# Fitting an antibody to a charged, helical surface

A surface that mixes charged and greasy side chains poses a chemical problem: a binder must cover the nonpolar parts without stripping water from polar groups it cannot satisfy. The target here, the cytotoxic translational repressor of a toxin-antitoxin stability system, presents a largely helical site where arginines, histidines and aspartates lie among hydrophobic residues.

Target sequence: MKKVVTTPAVDLALRTLGPDEVRRIHAWFVHLANWDGDPFVRENSHALAEVPGVRVFRTSTDTRIFFTIEGDTITVLDVAKKQSIITTAAH

Starting antibody Fv: VH: EVQLVESGGGLVQPGGSLRLSCAASGFTTYFYGPHWVRQAPGKGLEWVAEFYEGNREKYYADSVKGRFTISADTSKNTAYLQMNSLRAEDTAVYYCARGPGFDGDSPGGLQFEYWGQGTLVTVSS VL: DIQMTQSPSSLSASVGDRVTITCRASQSISYGLAWYQQKPGKAPKLLIYSAILLQSGVPSRFSGSRSGTDFTLTISSLQPEDFATYYCQQYYSVPLTFGQGTKVEIK

The predicted pose of the binder on its target:
């Protein structure tokens, strides 16, 4: 299992959400932690072309999780809804 | 080390009231909860209530909604369960429970890692 | 509300046996499941969290697995101290709910 960490901004944002939404997001963090053993996570994540090292995990809901992998550590950079995402991947 | 200590249990008549307390100590990080979980004699575990500190919202099992009120005093690290209109079926050991919270070191944090020893509430004439 | 159907309600086993306890969720709960052990007169003790992760200080003979909405607690070689009641609990959505429990007894 990989270690999953969040940025302080993500931590603060999660604390303002309702408990069921936080529980769903934490469950997705368990999916990320199981990166090596969970083909769903790998198959539904892709690298952002213009931002080296950053990936987006497209959950089975409308949630998108932006993260990096370095060794055994995954860093969650942002958690956003599908409709609020503005892509710059056209570079 | 984290400790949870319940108090306020006892014998009460049907229709009566009790207030339970759960004092928490030994915090080193943000913690999830508080929750109340009860267990009737010889029976399984039943979740009763949650005070969600993130948005200060309160959540209840249907069996206690309208009769029980959870609250928390963060300055004292103490949670409360005000129990009104008590019934015989409320007889149980009442536990407070908390998770370690989300501190960025692991994917968990919302599971009940910490439990008090429980306090017995008996509702009987 | 999410119902947790735990089975069996009780079982008899000998020291050294492999024991398997199952829970089925009435809807998807992802990895939002915990397993607890409880001995008479004591508070529950967390064994497994996030369906598959072993709690610190819990012996490695305990393991959890998930297949869709089916969850399993396995004790690979039952020890005398493992005779207890075991509960699954979903913590994916309020109201949080427990399985009915499984009492593991000496044969």
């Amino acid at each position: 299992m990989k270690k999953v960490v969040t940025t302080p901004a993500v931590d603060l944002a999660l604390r303002t959400l309702g408990p069921d939404e936080v529980r769903r997001i934490h469950a997705w963090f368990v999916h990320l932690a199981n990166w090596d053993g969970d083909p769903f996570v790998r198959e539904n994540s892709h690298a952002l072309a213009e931002v080296p090292g950053v990936r987006v995990f497209r959950t089975s809901t409308d949630t998108r999780i932006f993260f990096t992998i370095e060794g055994d550590t995954i860093t969650v950079l942002d958690v956003a809804k599908k409709q609020s995402i503005i892509t710059t991947a056209a570079h | 080390e984290v400790q949870l200590v319940e108090s306020g249990g006892g014998l009460v008549q049907p229709g009566g009231s009790l207030r339970l307390s759960c004092a928490a100590s030994g915090f080193t990080t943000y913690f999830y909860g508080p929750h109340w979980v009860r267990q009737a004699p010889g029976k399984g575990l039943e979740w009763v209530a949650e005070f969600y500190e993130g948005n200060r919202e309160k959540y209840y099992a249907d069996s206690v909604k309208g009769r029980f009120t959870i609250s928390a005093d963060t300055s004292k690290n103490t949670a409360y369960l005000q129990m009104n209109s008590l019934r015989a079926e409320d007889t149980a050991v009442y536990y407070c429970a908390r998770g370690p919270g989300f501190d960025g070191d692991s994917p968990g944090g919302l599971q009940f890692e910490y439990w008090g020893q429980g306090t017995l509430v008996t509702v009987s004439s | 509300d999410i119902q947790m159907t735990q089975s069996p309600s009780s079982l008899s086993a000998s020291v050294g046996d492999r024991v398997t306890i199952t829970c089925r969720a009435s809807q998807s709960i992802s990895y939002g499941l915990a397993w607890y052990q409880q001995k008479p007169g004591k508070a529950p003790k967390l064994l497994i969290y996030s369906a598959i992760l072993l709690q610190s200080g819990v012996p490695s003979r305990f393991s959890g697995s998930r297949s869709g909405t089916d969850f399993t607690l396995t004790i690979s070689s039952l020890q005398p101290e493992d005779f207890a009641t075991y509960y699954c609990q979903q913590y994916y959505s309020v109201p949080l709910t427990f399985g009915q429990g499984t009492k593991v007894e000496i044969k």

Every structure here is computed, and every binding outcome is inferred from those models without any measurement. Residues are numbered sequentially along each chain, not by an antibody scheme. Each design is built on and compared with the reference, the best design so far.

## Around the target's Pro19 and His31

What happens when heavy-chain Tyr32 to Phe is paired with heavy-chain Glu50 to Gln? The tyrosine has no consistent target contact, while the glutamate lies against the target's Pro19 and forms a salt bridge with its Arg23.

Prediction: The modelled interface deteriorates. No reliable binding pose emerges, so contacts cannot tell us which edit is responsible.

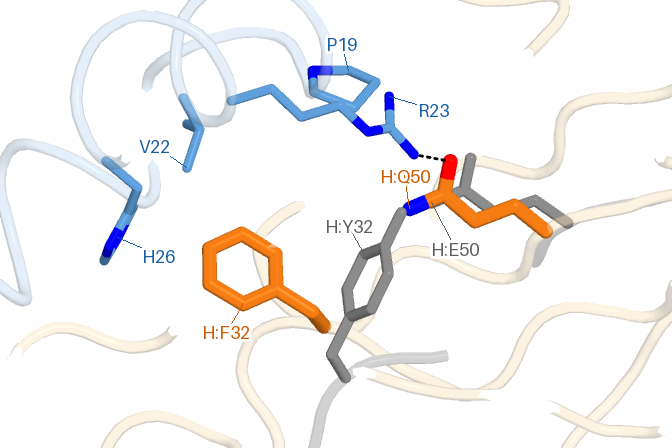
Heavy-chain Tyr32 to Phe and Glu50 to Gln, with old side chains in gray, new ones in orange, and target Pro19, Val22, Arg23 and His26 in blue. These views use one predicted model apiece and draw its polar contacts as dashes; the text follows the consensus of the predictions, so the two can differ.

How does heavy-chain Tyr52 to Thr fare? The tyrosine covers target Gly18 and Pro19 and hydrogen-bonds to the backbone of target Leu17.

Prediction: Predicted affinity is lower, and the antibody's placement is uncertain. Threonine keeps a hydroxyl but probably lacks the reach and flat surface that this stretch of backbone needs.

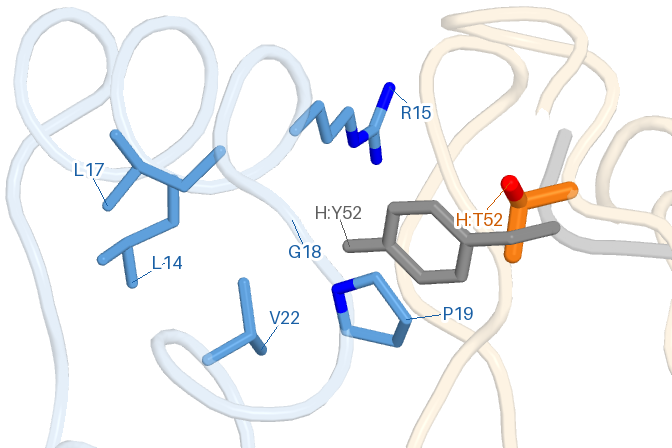
Heavy-chain Tyr52 to Thr, overlaid on the earlier pose beside target Leu17, Gly18 and Pro19.

What does light-chain Ser30 to Asp do? The serine hydrogen-bonds to target His31.

Prediction: The modelled interface improves, and this design becomes the reference. Aspartate keeps the bond and also rests against target Ala27 and His31. Its carboxylate may be a better partner for histidine than a neutral hydroxyl is.

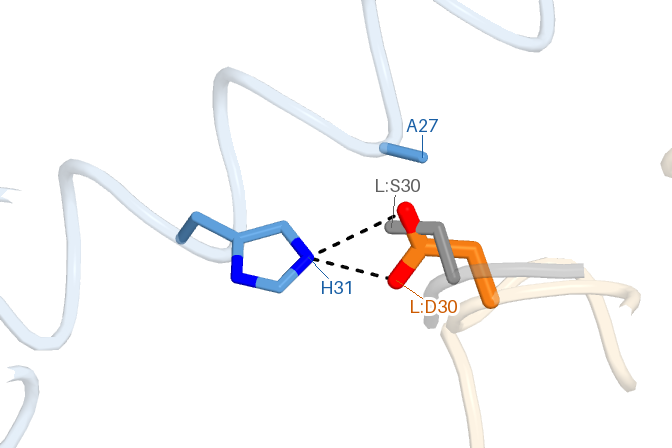
Light-chain Ser30 to Asp beside target Ala27 and His31.

## Around the rim of the site

Does reversing a charge with heavy-chain Glu57 to Lys matter? The glutamate has no lasting contact with the target.

Prediction: Predicted affinity is about the same, and the reference stays. Lysine finds no partner either, which probably explains the indifference, although a hydrogen bond appears between the heavy-chain Gly109 backbone and target His26.

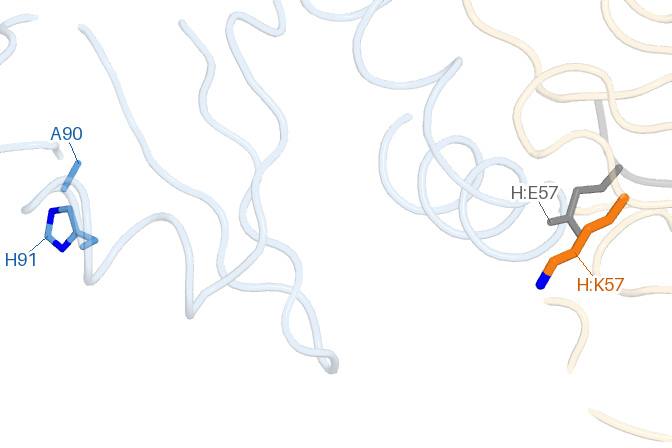
Heavy-chain Glu57 to Lys, shown with target Ala90 and His91.

What follows from heavy-chain Tyr30 to Ile together with light-chain Asp30 to Ala? The tyrosine leans on target Arg15, and the aspartate touches target Ala27 and bonds to His31.

Prediction: Predicted affinity decreases sharply, with no trustworthy pose. Alanine cannot make the side-chain hydrogen bond, and isoleucine offers arginine no aromatic face. Either loss could contribute.

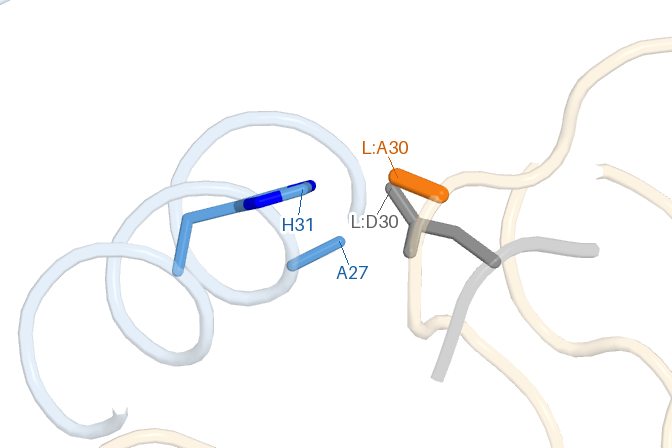
Light-chain Asp30 to Ala beside target Ala27 and His31.

What about heavy-chain Asn55 to Thr with heavy-chain Pro107 to Phe? The asparagine grazes target Gly18 and Pro19, while the proline sits against target Phe29.

Prediction: The design ties with the reference in silico, and neither edit is kept. Phenylalanine spreads across target Val4, Phe29, Val30 and Ala33, and threonine skims target Arg15 through Gly18. Heavy-chain Asp105 loses its salt bridge to target Lys3, perhaps offsetting the added packing.

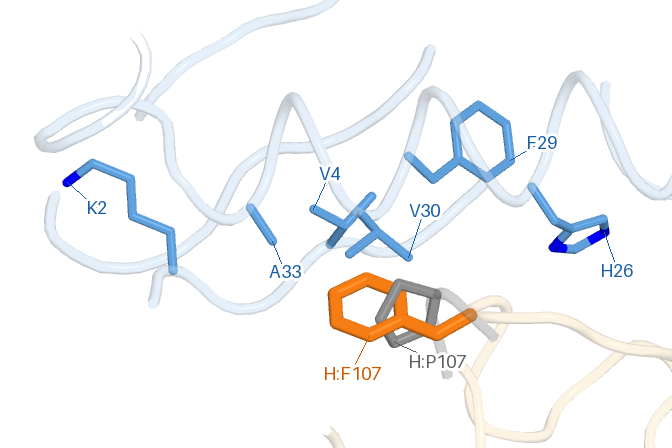
Heavy-chain Pro107 to Phe among target Val4, Phe29, Val30 and Ala33.

## Along the helix from the target's Arg23

How does the interface respond to light-chain Gly32 to Leu and light-chain Tyr92 to Trp? The glycine makes no regular contact, and the tyrosine lies against target Arg24.

Prediction: Predicted affinity increases, and both edits enter the reference. Leucine reaches target Arg23 and Ala27, while tryptophan stays against target Arg24 and bonds to it through its own backbone. Elsewhere, heavy-chain Leu110 gains contact with target His26, and light-chain Ser93 loses its bond to target Asp20. Filling space beside the helix plausibly helps, but neither edit can take sole credit.

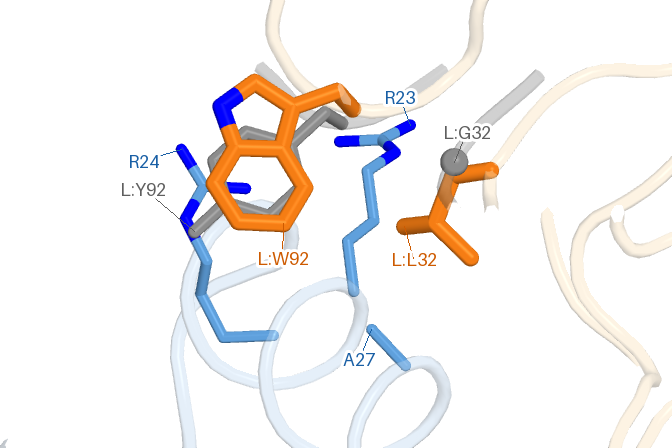
Light-chain Gly32 to Leu and Tyr92 to Trp beside target Arg23, Arg24 and Ala27.

What if heavy-chain Asp105 to Ser accompanies light-chain Trp92 to Tyr? The aspartate touches target Lys3 and forms a salt bridge with it, and the tryptophan holds target Arg24 by packing and a backbone bond.

Prediction: The pair underperforms in silico. Serine only brushes target Lys3 through Val5, and light-chain Asp30 no longer nestles against target His31. Tyrosine still touches and hydrogen-bonds to target Arg24, making the missing salt bridge a reasonable suspect, though the smaller ring may matter too.

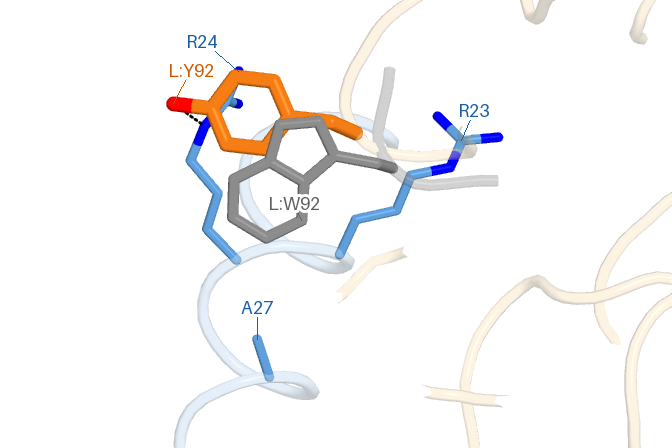
Light-chain Trp92 to Tyr beside target Arg23, Arg24 and Ala27.

Where do heavy-chain Glu50 to Phe and light-chain Leu53 to Tyr lead? The glutamate pairs with the charge of target Arg23, while the leucine has no stable target partner.

Prediction: Together they are predicted to improve binding, and both are carried forward. Tyrosine lies across target Val30, His31 and Asn34 and hydrogen-bonds to Asn34 and Asp38. Phenylalanine gives up the salt bridge and scarcely reaches target Pro19.

Other contacts rearrange as well. Light-chain Asp30 leaves target Ala27 and bonds to target Ser60, while light-chain Tyr31 and Leu32 pick up target Trp28 and Arg24, respectively. Heavy-chain Ser106 and Gly108 lose backbone bonds to target Val4 and His26. The tyrosine's network may outweigh these losses, although its effect is not isolated.

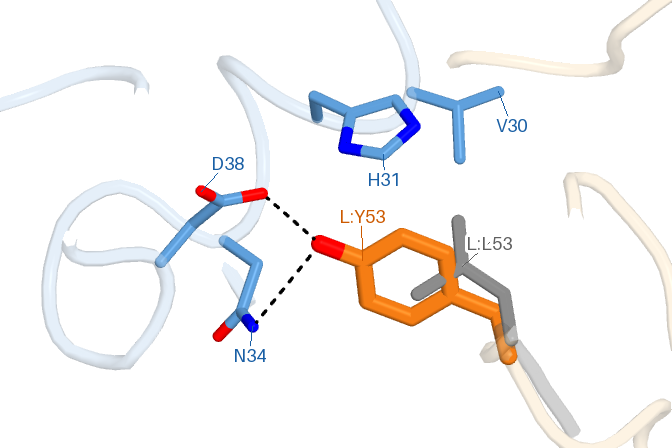
Light-chain Leu53 to Tyr near target Val30, His31, Asn34 and Asp38, with the old binder overlaid on the new pose.

## From the target's Pro19 to His26

What is the effect of heavy-chain Tyr59 to Leu? The ring rests on target Pro19.

Prediction: Predicted affinity holds level, so tyrosine stays. Leucine touches the same proline, suggesting that nonpolar surface is enough here.

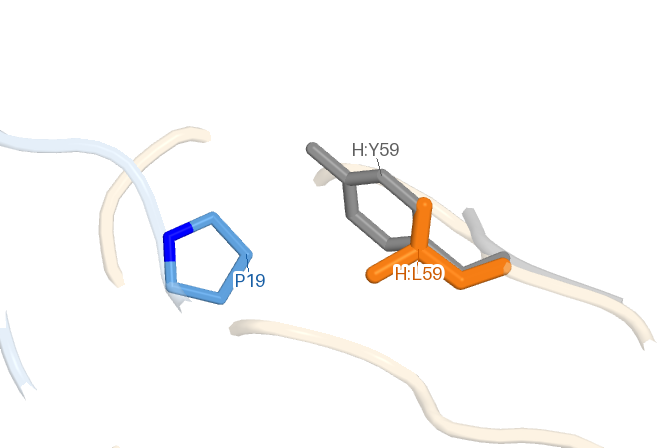
Heavy-chain Tyr59 to Leu beside target Pro19.

How do light-chain Val94 to Lys and light-chain Leu96 to Phe play out? The valine's backbone hydrogen-bonds to target Asp20, and the leucine just reaches target Arg23.

Prediction: The modelled interface deteriorates. Lysine replaces the backbone bond with a salt bridge to target Asp20, and phenylalanine settles against target Arg23. These sensible-looking contacts do not explain the decline.

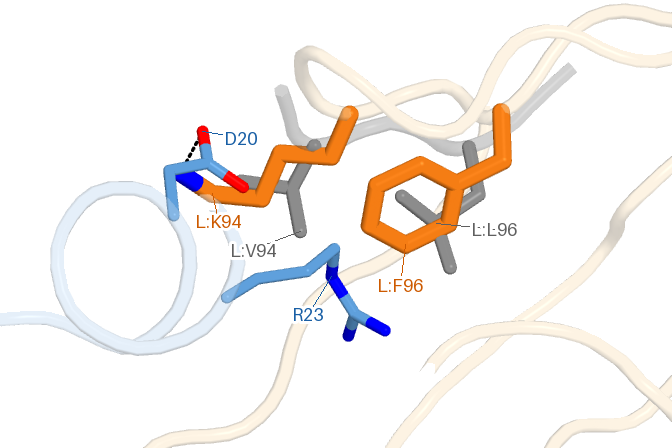
Light-chain Val94 to Lys and Leu96 to Phe beside target Asp20 and Arg23.

What does heavy-chain Tyr32 to Phe do alone? In the current reference, this tyrosine touches target Val22 and His26 and hydrogen-bonds to the histidine.

Prediction: Predicted affinity is essentially unchanged, and the edit is not kept. Phenylalanine retains only the contact with target Val22, so the hydroxyl seems dispensable. This casts suspicion on heavy-chain Gln50 in the first design, although the surrounding sequence has since changed.

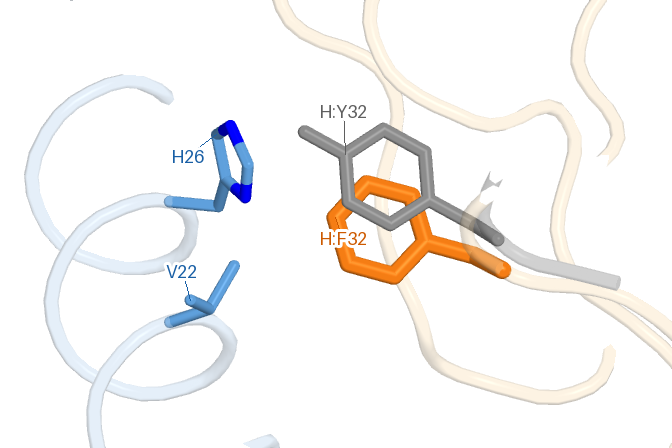
Heavy-chain Tyr32 to Phe beside target Val22 and His26.

## Both ends of the helix and the face between

What comes of light-chain Tyr49 to Trp? This framework tyrosine sits against target Val30.

Prediction: Predicted affinity is far lower. Tryptophan still meets target Val30, so the contacts do not account for the drop. The larger ring may fit poorly among its neighbours.

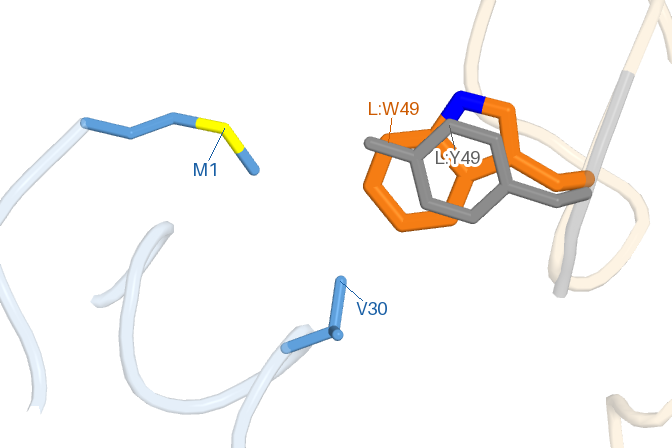
Light-chain Tyr49 to Trp near target Met1 and Val30.

What happens with heavy-chain Tyr52 to Ser plus heavy-chain Asp105 to Asn? The tyrosine covers target Leu17 through Pro19 and bonds to the Leu17 backbone, while the aspartate forms a salt bridge with target Lys3.

Prediction: The combination is predicted to impair binding. Serine loses regular contact, and asparagine merely skims target Lys3 through Val5. Heavy-chain Leu110 also slips off target Arg23, and light-chain Tyr31 off target Trp28. Losing either the ring or the charge could be responsible.

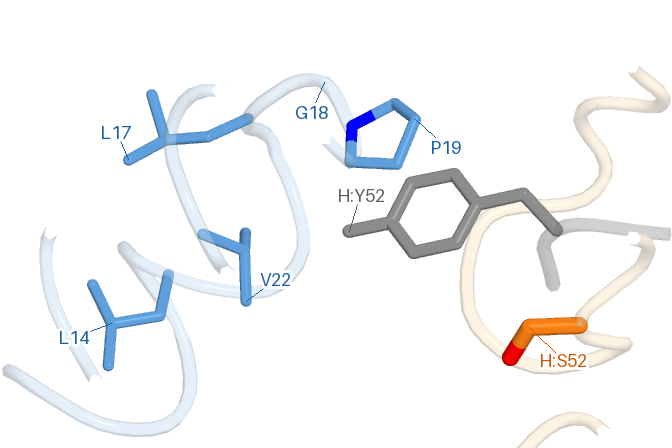
Heavy-chain Tyr52 to Ser near target Leu17, Gly18 and Pro19.

And light-chain Tyr49 to Arg? This replaces the ring touching target Val30 with a flexible, charged side chain.

Prediction: The design underperforms badly in silico. The pose shifts, and arginine makes only glancing contact with target Met1 and Val30. Together with the tryptophan result, this suggests a position sensitive to shape.

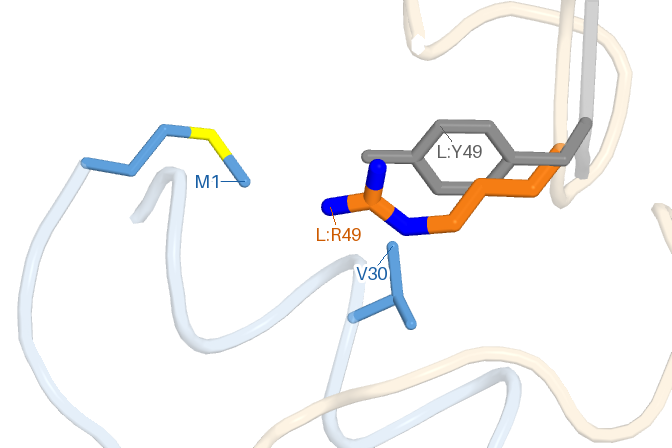
Light-chain Tyr49 to Arg near target Met1 and Val30.

How does heavy-chain Tyr32 to Arg combine with light-chain Val94 to Glu? The tyrosine contacts target Val22 and bonds to His26, and the valine's backbone bonds to target Asp20.

Prediction: Predicted affinity decreases. Arginine finds no steady partner. Glutamate keeps the backbone bond and lies against target Arg23 in a salt bridge, but brings negative charge close to target Asp20. Light-chain Tyr53 gains a bond to target His31, while light-chain Tyr31 loses target Trp28. Repulsion, lost aromatic packing or both may outweigh the gains.

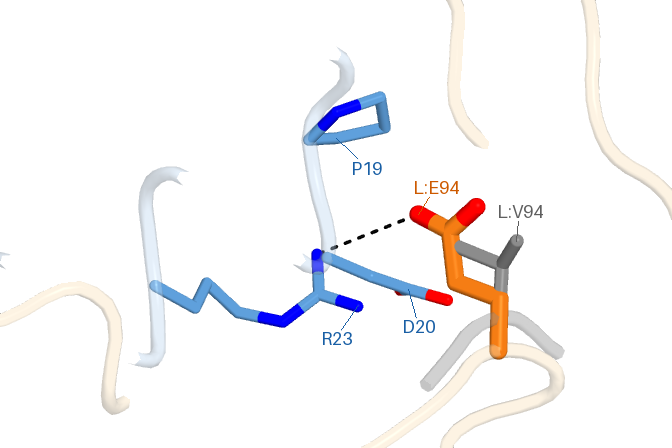
Light-chain Val94 to Glu beside target Pro19, Asp20 and Arg23.

What results from heavy-chain Tyr52 to Phe with heavy-chain Gly104 to Asp? The tyrosine lies along target Leu17 through Pro19, bonding to the backbone, and the glycine lightly touches target Lys3, Val5 and Thr6.

Prediction: The modelled interface deteriorates. Phenylalanine covers target Gly18, Pro19 and Val22 but cannot make the hydrogen bond. Aspartate meets target Lys3 without a salt bridge, and the heavy-chain Pro107 backbone gains a bond to target His26. The missing tyrosine hydroxyl is a plausible cause, though replacing a flexible glycine could also cost something.

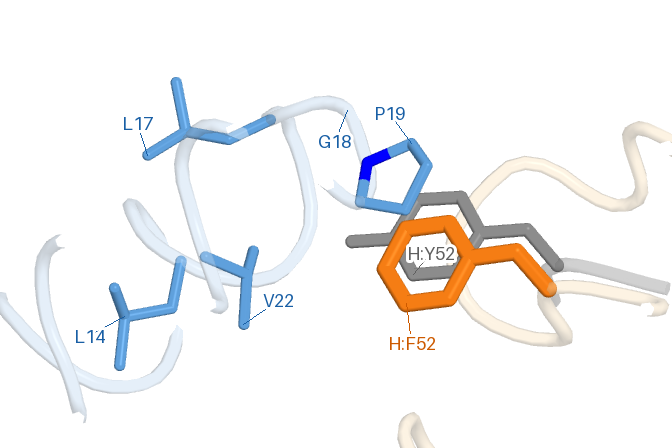
Heavy-chain Tyr52 to Phe near target Leu17, Gly18, Pro19 and Val22.

How do heavy-chain Phe102 to Tyr and light-chain Tyr91 to Arg fare? The phenylalanine rests on target His26 and Phe29, while the tyrosine touches target Arg23 and bonds to it through its own backbone.

Prediction: The pair is predicted to impair binding severely, and no dependable pose forms. A buried hydroxyl or repulsion from target Arg23 could be the cause, but both are conjecture.

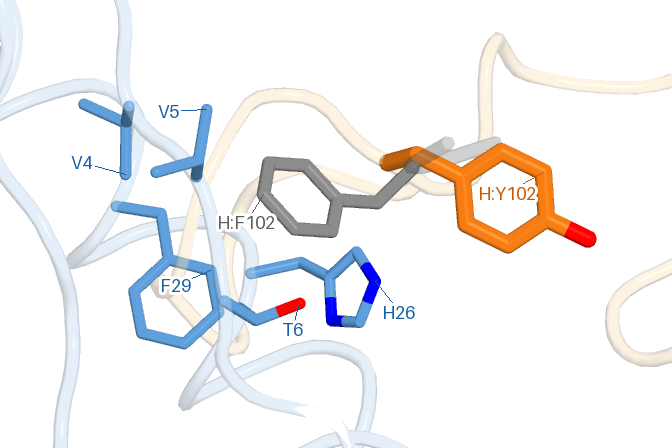
Heavy-chain Phe102 to Tyr, overlaid on the earlier pose near target Val4, Val5, Thr6, His26 and Phe29.

## The interface as a whole

The best design carries heavy-chain Glu50 to Phe with light-chain Ser30 to Asp, Gly32 to Leu, Leu53 to Tyr and Tyr92 to Trp. It far outperforms the starting antibody in silico, though confidence in its modelled interface is only moderate.

Final sequence: VH: EVQLVESGGGLVQPGGSLRLSCAASGFTTYFYGPHWVRQAPGKGLEWVAFFYEGNREKYYADSVKGRFTISADTSKNTAYLQMNSLRAEDTAVYYCARGPGFDGDSPGGLQFEYWGQGTLVTVSS VL: DIQMTQSPSSLSASVGDRVTITCRASQSIDYLLAWYQQKPGKAPKLLIYSAIYLQSGVPSRFSGSRSGTDFTLTISSLQPEDFATYYCQQYWSVPLTFGQGTKVEIK

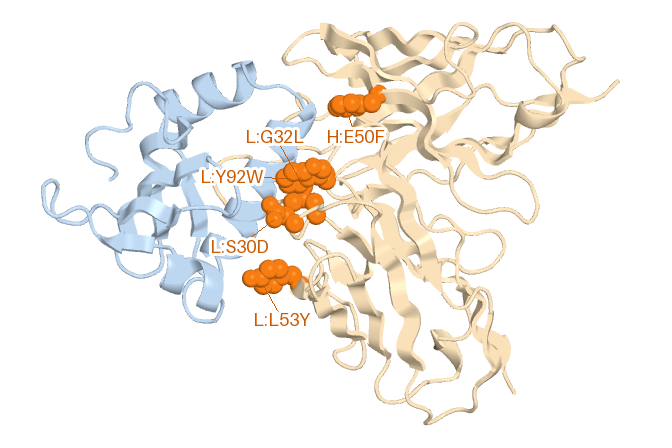
The final complex, with the target in pale blue, the binder in pale orange and the side chains that differ from the start as orange spheres.

The predictions favor a light chain that covers the target from Arg23 to Asp38. Light-chain Asp30 supplies a hydrogen-bond acceptor and is the only improvement made by a lone edit. Nonpolar light-chain Leu32 and aromatic Trp92 are favored as a pair beside the target's arginines. Light-chain Tyr53, favored together with heavy-chain Phe50, offers both a ring and a hydroxyl near target Asn34.

They also favor keeping tyrosine at light-chain position 49, against target Val30, and at heavy-chain position 52, along the target's Leu17 backbone. Paired edits give weaker support for a negative charge at heavy-chain Asp105, facing target Lys3, and for the rings of heavy-chain Tyr30 and Phe102 and light-chain Tyr91. The heavy chain tolerates phenylalanine at position 32 and leucine at position 59.

The models argue against tryptophan or arginine at light-chain position 49 and small side chains at heavy-chain position 52. More tentatively, they argue against either charge at light-chain position 94, where designs lose predicted affinity even as they gain a salt bridge.